User: Binding this site poses a mixed chemical problem. Its surface is mostly helical, with oily side chains lying among lysines, arginines and acids, so a binder has to cover grease and satisfy charge at once. The target is a bacterial plasmid stabilization system protein, and the binder is an antibody Fv, made of VH and VL.
Target: MPAVVRPTSAACADLLAAHDWYEHQSPGLGKDFVRMADAAFAGITRQPLLFPPVHRGLRRVLLRRFPYAVYYRVDDDAIRVIAVLHTAMDLGRLGER
Starting Fv: VH: EVQLVESGGGLVQPGGSLRLSCAASGFTFSDYAMHWVRQAPGKGLEWVASIIIYNGKTYYADSVKGRFTISADTSKNTAYLQMNSLRAEDTAVYYCARQAGPGNFPPSFDYWGQGTLVTVSS VL: DIQMTQSPSSLSASVGDRVTITCRASQSIDILVAWYQQKPGKAPKLLIYSDNRLQSGVPSRFSGSRSGTDFTLTISSLQPEDFATYYCQQYYFWTLSDITFGQGTKVEIK

This is the structural model for those sequences.
């Protein structure tokens, strides 16, 4: 299995926006968010197929401490993170990715 | 105030060893990644090695793999570069730099030390 | 390995000129670019990260952009203090491997 997690451009923008928003709310909170995302990505790398697909063929992992979910697809050569979205977000938006 | 201070540079013969230090202050050291970047006289910048402090994961440029080891001591807020089997082409100013964000966040380097010169010459 | 080809290697310009420096990546997929300014005898200073995000404390006359594999630093109105060498740096968003700098562009004030 490829061990490399590769976020798409859209997922990178999601991560930067969330980091910046939390850091603006309280210094250090954006760093905490990134740390929880990193732990989630590490977990995905270890067991990429652990959970079945949940939405349009995408798999989902929740972040600890933050109301965000990581949506990803396992390809032959990479694990593609498609989105990192607030759990209250309308899941129909994932179809545009 | 964020400060990074390199030390340990000097003159060494080919095949020799040196250990560089980067003393950090003004931020929570364990939250960040630390990097070494070198610049040969009159030349451009070359990334050398990186360490994510909180999990100890390390990364190396191909040109130094097997010869250099990056490490950190959180009790001293200090990163190290152990350089073995030194060659003439390792001659450079060595900078330590802090990553702008935590962990695997994009490795842009927002704070740099002033550098320490390593000269490898017979 | 990703190669970054920076151009021009040097340029001369007058105060007030618009200056553009380009880095071209040998591959484009999933990389980001940062830009640094370095004055003689000093450590580099971060100007732009993630292609187009301005670092705190950096004047707004500096901007970054990308088109495909071409990454551009623009100084909208050159100032006397902008005499320096500029470097691009490529990196991947979620790994610390394969970090590469361009060769540098020396900007000289006429």
């Amino acid at each position: 299995m490829p061990a490399v997690v590769r976020p798409t451009s859209a997922a990178c923008a999601d991560l930067l926006a969330a980091h910046d928003w939390y850091e603006h709310q309280s210094p250090g909170l954006g760093k905490d968010f990134v740390r929880m995302a990193d732990a989630a990505f590490a977990g995905i790398t270890r067991q990429p197929l652990l959970f079945p697909p949940v939405h349009r063929g995408l798999r989902r992992v929740l972040l600890r401490r933050f109301p965000y979910a990581v949506y990803y697809r396992v390809d032959d050569d990479a694990i593609r993170v498609i989105a990192v979205l607030h759990t209250a977000m309308d899941l129909g938006r994932l179809g545009e990715r | 105030e964020v400060q990074l201070v390199e030390s340990g540079g000097g003159l060494v013969q080919p095949g020799g060893s040196l250990r560089l230090s980067c003393a950090a202050s003004g931020f929570t050291f364990s939250d960040y990644a630390m990097h070494w970047v070198r610049q040969a006289p009159g030349k451009g910048l070359e990334w050398v090695a990186s360490i994510i402090i909180y999990n100890g994961k390390t990364y190396y440029a191909d040109s130094v793999k097997g010869r250099f080891t990056i490490s950190a001591d959180t009790s001293k807020n200090t990163a190290y570069l152990q350089m073995n089997s030194l060659r003439a082409e390792d001659t450079a100013v060595y900078y330590c730099a802090r990553q702008a964000g935590p962990g695997n966040f994009p490795p842009s380097f927002d704070y740099w030390g002033q550098g320490t010169l390593v000269t490898v010459s017979s | 390995d990703i190669q970054m080809t920076q151009s021009p290697s040097s340029l001369s310009a007058s105060v007030g000129d618009r200056v553009t420096i380009t880095c071209r990546a040998s591959q484009s997929i999933d990389i980001l670019v940062a830009w640094y300014q370095q004055k003689p005898g000093k450590a580099p200073k971060l100007l732009i990260y993630s292609d187009n995000r301005l670092q705190s404390g950096v004047p707004s006359r500096f901007s970054g952009s990308r088109s495909g594999t071409d990454f551009t630093l623009t100084i909208s109105s050159l100032q006397p203090e902008d005499f320096a060498t500029y470097y691009c740096q490529q990196y991947y968003f979620w790994t610390l491997s394969d970090i590469t700098f361009g060769q540098g562009t020396k900007v000289e004030i006429k």
Numbering runs sequentially along each chain, so it won't match the usual antibody schemes. What is known about the starting pose?

Model: Very little: the model gives no reliable pose for it, so its contacts can't be read. Everything here, structures and shifts in affinity alike, is calculated; nothing has been tested at the bench. The starting Fv is the first reference.

User: Take a variant with VH Tyr54Leu, in the second heavy-chain loop, and VL Tyr92Gly, in the third light-chain loop. How does it compare?

Model: Predicted affinity is lower, so the reference stays. Both replacements remove an aromatic ring and its hydroxyl, which may matter, but neither the old nor the new pose is reliable enough to show what those tyrosines touch.

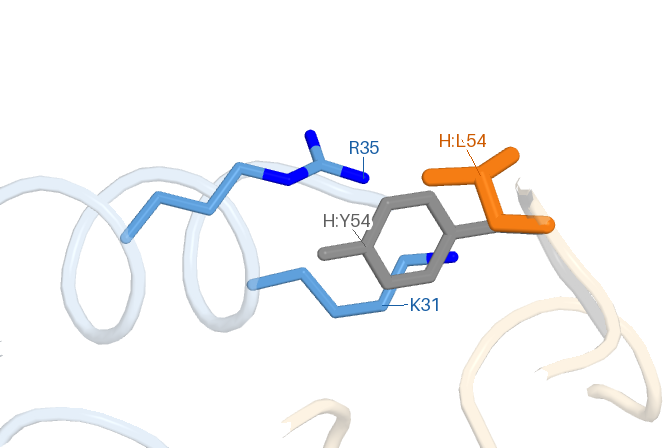
VH Tyr54Leu near target Lys31 and Arg35, with the old binder laid onto the new pose: old side chain gray, new one orange, target residues blue. Only one of the repeated predictions is pictured each time, with dashes for its possible hydrogen bonds; the discussion ignores those that don't recur across predictions.

User: Next, VH Pro102Tyr in the third heavy-chain loop, together with VL Phe93Val in the third light-chain loop. One adds a ring and the other removes one.

Model: Predicted affinity is about the same, and the reference is kept. With no trustworthy pose on either side, the contacts can't say whether the two replacements are each neutral or cancel out.

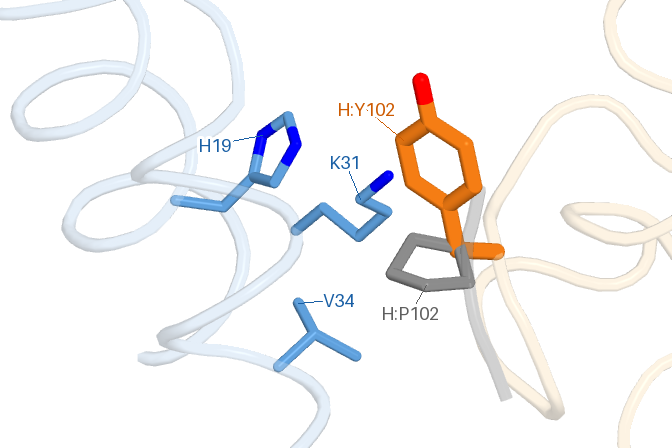
VH Pro102Tyr with target His19, Lys31 and Val34.

User: What of three heavy-chain replacements at once: Asp31Ser and Tyr32His in the first loop, and Phe105Trp in the third?

Model: This variant is predicted to diminish binding, and it is set aside. Asp31Ser gives up a negative charge, a possible cost near a surface with lysines and arginines. Still, no dependable pose backs that up, and the three replacements can't be separated.

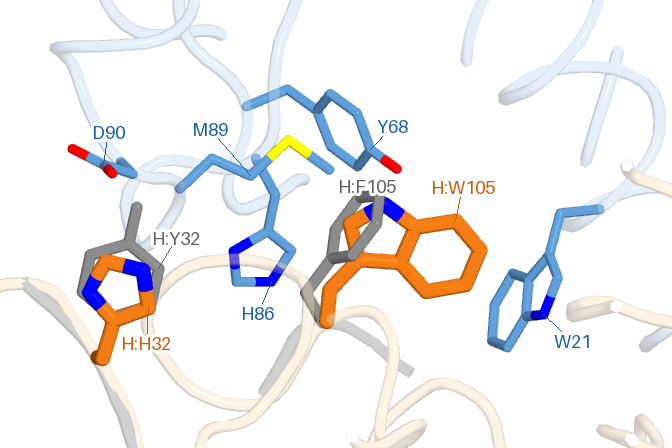
VH Phe105Trp and Tyr32His, with the old binder laid onto the new pose, near target Trp21, Tyr68, His86, Met89 and Asp90.

User: Then VH Asn55Tyr, in the second loop, with VH Pro102Leu, in the third?

Model: The modelled interface deteriorates, so the reference is unchanged. Leucine at 102 arrives here with a bulky tyrosine at 55, and either could be responsible. The poses are again too uncertain to offer a reason.

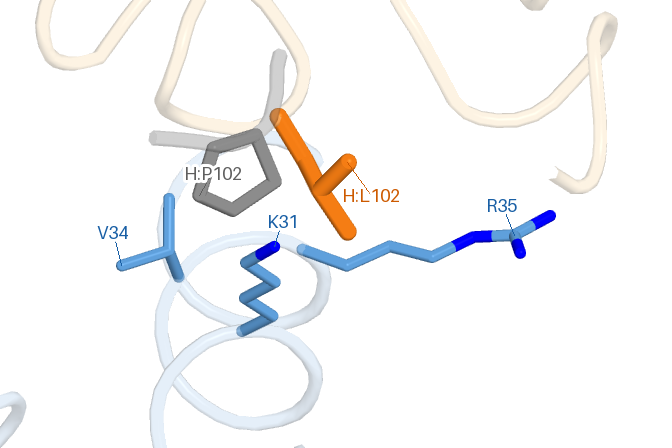
VH Pro102Leu with target Lys31, Val34 and Arg35.

User: Consider VH Pro106Leu, late in the third heavy-chain loop, with VL Phe93Met.

Model: Predicted affinity is far higher, and both replacements carry forward into a new reference. A readable pose now appears. VL Met93 rests against target Cys12 and Leu15, where an oily, unbranched side chain plausibly suits an oily patch. VH Leu106 makes no lasting contact with the target, so any help from it would be indirect. Nothing here divides the credit.

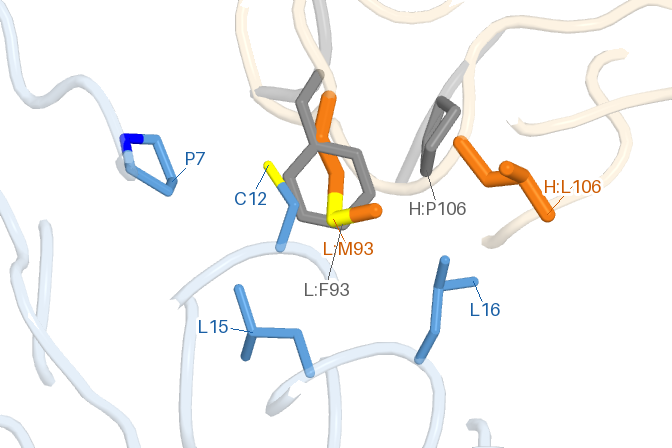
VL Phe93Met and VH Pro106Leu with target Pro7, Cys12, Leu15 and Leu16.

User: On that reference, try VH Asn104Phe, in the third heavy-chain loop, and VL Asp30Tyr, in the first light-chain loop. Both swap a polar side chain for an aromatic one.

Model: The modelled interface deteriorates badly, and the reference stands. In it, VH Asn104 hydrogen-bonds to target Asp38, while VL Asp30 lies against target Thr8 and forms a salt bridge with target Arg80. The variant has no reliable pose. A likely factor is that tyrosine can't supply the negative charge that pairs with Arg80.

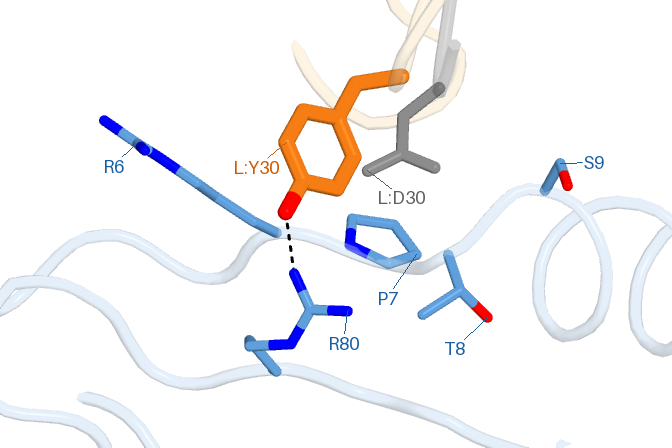
VL Asp30Tyr with target Arg6, Pro7, Thr8, Ser9 and Arg80.

User: How about more oily surface: VH Gly103Leu in the third heavy-chain loop, with VL Met93Leu and Thr95Val in the third light-chain loop?

Model: It is predicted to diminish binding, so none of the three is kept. VH Leu103 does gain contact with target Arg35 and Asp38, where glycine had no lasting contact. VL Leu93 holds Met93's place on Cys12 and Leu15 and adds Leu16. VL Val95 grazes only target Arg6, whereas Thr95 also brushed Val5. Elsewhere, VH Asp31 loses its salt bridge with target Lys31, VH Asn104 its hydrogen bond to Asp38, and VH Phe105 its contact with Leu15. Those polar losses may outweigh the added grease.

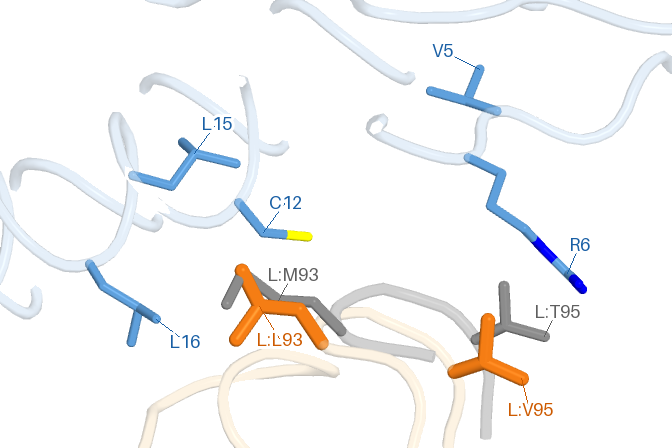
VL Met93Leu and Thr95Val with target Val5, Arg6, Cys12, Leu15 and Leu16.

User: And VL Thr95Val again, this time with VL Ile29Leu in the first light-chain loop?

Model: There is no clear change in predicted affinity, and the reference remains. Position 29 hydrogen-bonds to target Ser9 through its backbone, and that bond survives, as one might expect when only the side chain changes. Val95 now sits against target Val4 instead of grazing Val5 and Arg6.

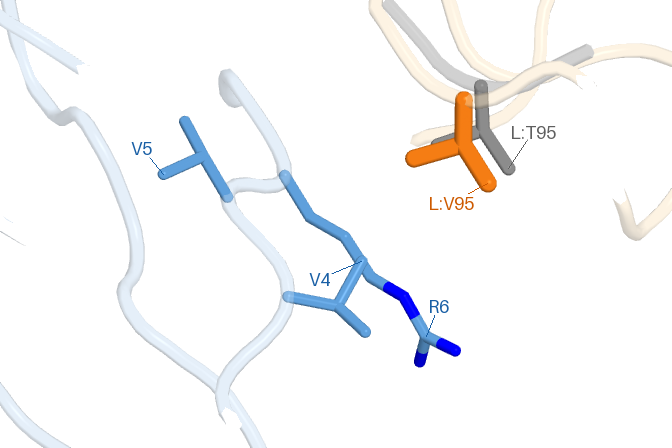
VL Thr95Val with target Val4, Val5 and Arg6.

User: Now a trio that alters charge: VH Asn104Leu, VL Asp30Lys, and VL Arg53Asn in the second light-chain loop.

Model: Predicted affinity is far lower, so all three are dropped. In the reference, VL Asp30 pairs with target Arg80, and VL Arg53 lies on target Leu16 and pairs with target Asp20; VH Asn104 hydrogen-bonds to Asp38. The variant loses its readable pose. Lysine would put positive charge near Arg80, and asparagine can't replace arginine's charge, so broken charge pairing is a reasonable suspect.

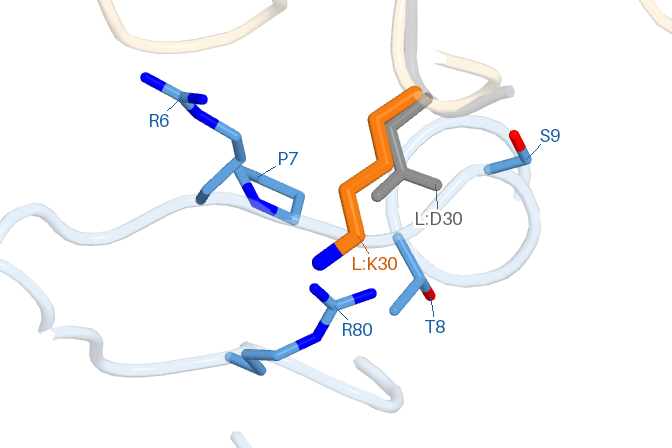
VL Asp30Lys, laid onto the earlier design's pose, near target Arg6, Pro7, Thr8, Ser9 and Arg80.

User: What about VH Asp31Leu, VH Tyr54Asn and VL Tyr92His, one replacement in each of three loops?

Model: This variant is predicted to weaken binding severely, and the reference holds. There, VH Asp31 touches target Lys31 and forms salt bridges with Lys31 and Arg35. VH Tyr54 hydrogen-bonds to target Asp38, and VL Tyr92 lies on target Arg6. No dependable pose remains afterwards. Leucine has no charge to offer the two basic residues, though the other replacements may share the blame.

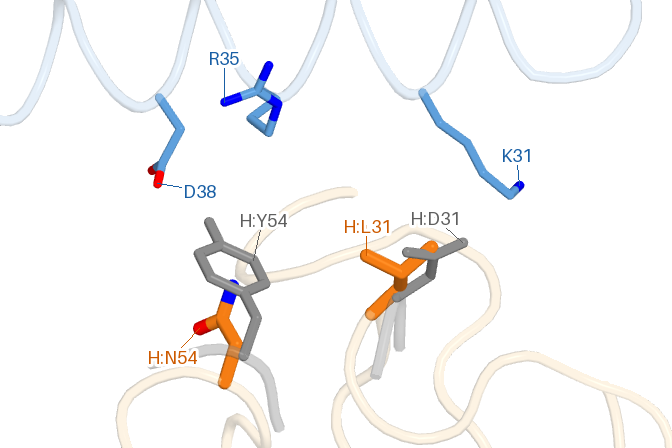
VH Asp31Leu and Tyr54Asn with target Lys31, Arg35 and Asp38.

User: Try VH Asp31Tyr, VH Phe105Met and VL Trp94Gly, the last in the third light-chain loop.

Model: The modelled interface deteriorates drastically, and nothing is carried over. Reference VL Trp94 covers target Pro7, Leu15, Val34, Ala37, Asp38 and Phe41, and also hydrogen-bonds to Asp38. VH Phe105 covers Leu15, Leu16, His19 and Val34, while VH Asp31 holds its two salt bridges. The variant's pose is unreliable. Glycine has no side chain to fill tryptophan's broad footprint, which probably hurts, but the three effects aren't isolated.

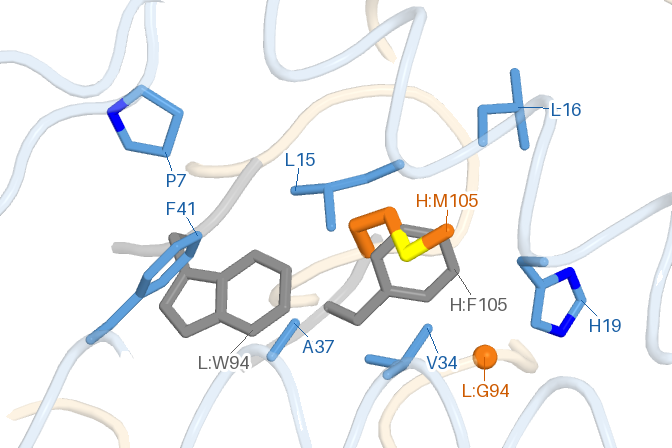
VH Phe105Met and VL Trp94Gly with target Pro7, Leu15, Leu16, His19, Val34, Ala37 and Phe41.

User: A milder pair, then: VH Ser30Ala in the first loop and VH Phe105Leu in the third.

Model: Predicted affinity is lower, and the reference stays. Ala30 grazes target Arg35 just as Ser30 did, and Leu105 reaches the same four residues as Phe105. Other contacts shift: VH Asn55 gains a hydrogen bond to Asp38 and VH Pro102 now meets His19, but VL Ile29 loses its backbone bond to Ser9, VL Arg53 its salt bridge with Asp20, and VL Met93 its contact with Leu15. Leucine's smaller, non-aromatic side chain may fill the site less well.

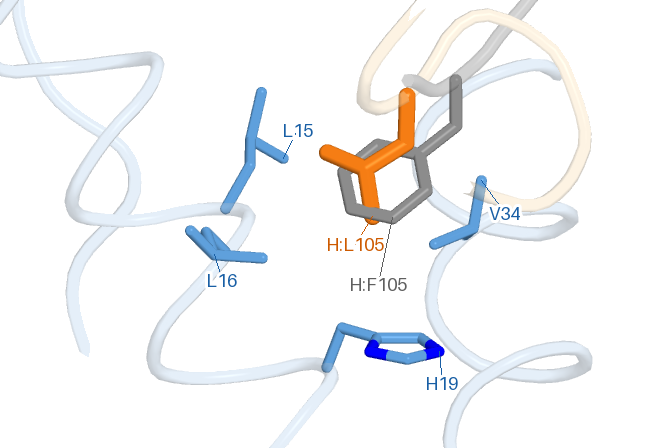
VH Phe105Leu with target Leu15, Leu16, His19 and Val34.

User: Turn to the light chain: VL Ile29Asp in the first loop, with Asp51Asn and Asn52Asp in the second.

Model: Predicted affinity is higher, and all three replacements join the reference. The contacts don't explain it. Asp29 no longer shows the backbone hydrogen bond to Ser9, and positions 51 and 52 have no lasting target contact before or after.

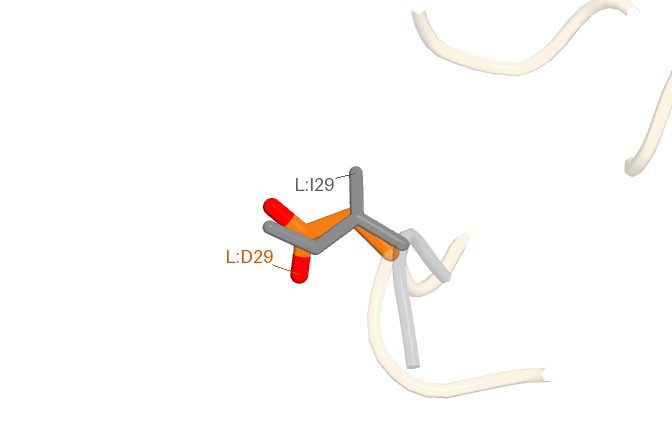
VL Ile29Asp, with no target residue close enough to be drawn.

User: From there, VH Ile52Ser in the second loop and VH Gln99Asn at the start of the third?

Model: The pair is predicted to boost binding, and both are kept in the new reference. Again the contacts give no reason: neither position holds on to the target in either version, and the model even loses VH Asp31's salt bridge with Arg35 and VH Asn104's hydrogen bond to Asp38.

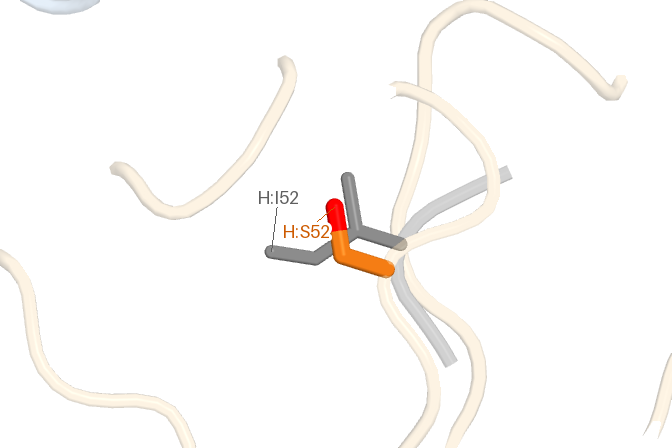
VH Ile52Ser, with no target residue close enough to be drawn.

User: And VH Ala100Ser with VH Asn104Lys, both in the third loop?

Model: The modelled interface improves, and both replacements are carried forward. Position 104 makes only slight contact with target Asp38 before and after, but lysine brings a positive charge near that acid, which may help. VH Asp31 also regains its salt bridge with Arg35. Ser100 makes no lasting target contact, and its share is unknown.

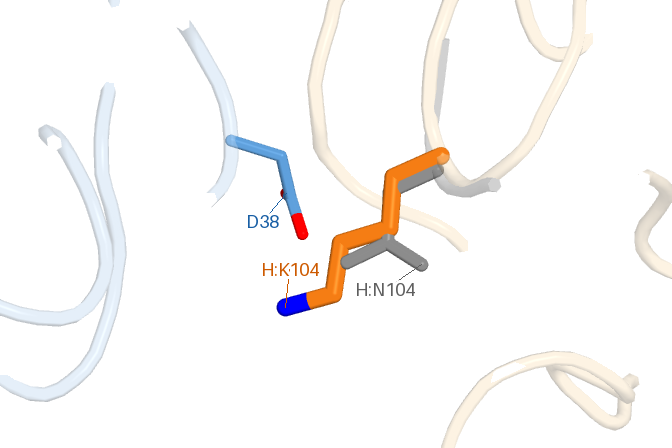
VH Asn104Lys with target Asp38.

User: Which design stands at the end, and what does it hold on to?

Model: The last reference, which is the best overall and has a far higher predicted affinity than the start. It carries VH Ile52Ser, Gln99Asn, Ala100Ser, Asn104Lys and Pro106Leu, and VL Ile29Asp, Asp51Asn, Asn52Asp and Phe93Met.
Final Fv: VH: EVQLVESGGGLVQPGGSLRLSCAASGFTFSDYAMHWVRQAPGKGLEWVASISIYNGKTYYADSVKGRFTISADTSKNTAYLQMNSLRAEDTAVYYCARNSGPGKFLPSFDYWGQGTLVTVSS VL: DIQMTQSPSSLSASVGDRVTITCRASQSDDILVAWYQQKPGKAPKLLIYSNDRLQSGVPSRFSGSRSGTDFTLTISSLQPEDFATYYCQQYYMWTLSDITFGQGTKVEIK
In its modelled pose, VL Trp94, VL Met93 and VH Phe105 cover the oily helical surface, and VH Pro102 rests on Lys31 and Val34. VH Asp31 pairs with Lys31 and Arg35, VL Arg53 with Asp20, and VL Asp98 with Arg6. VL Asp30 now hydrogen-bonds to Ser9 and touches Thr8.

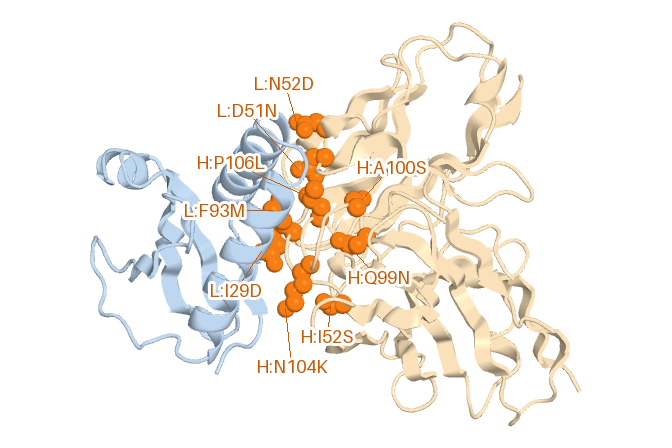
The whole final complex, target pale blue and binder pale orange, with side chains that differ from the start as orange spheres.

User: So what does this target want from a binder?

Model: The predictions favor an oily center ringed by matched charges. At the center, they favor keeping VL Trp94 and VH Phe105; tryptophan, methionine and leucine at 105 all appear in weaker variants, though always beside other replacements. VL 93 suits an oily side chain, with methionine in the best design.

Around it, they favor acids at VH 31 and VL 30, facing basic residues or polar Ser9, and arginine at VL 53, facing Asp20. Every variant that removes one of these is predicted to be worse, but never through that replacement alone. The tyrosines at VH 54, on Arg35, and VL 92, on Arg6, look worth keeping on the same terms. At VH 104, near Asp38, lysine is favored over phenylalanine or leucine.

What to avoid, then, is stripping charge from the rim, shrinking the large central side chains, or adding grease beside Arg35 and Asp38 at the expense of polar contacts. Some predicted gains come from positions that don't touch the target, and those remain unexplained.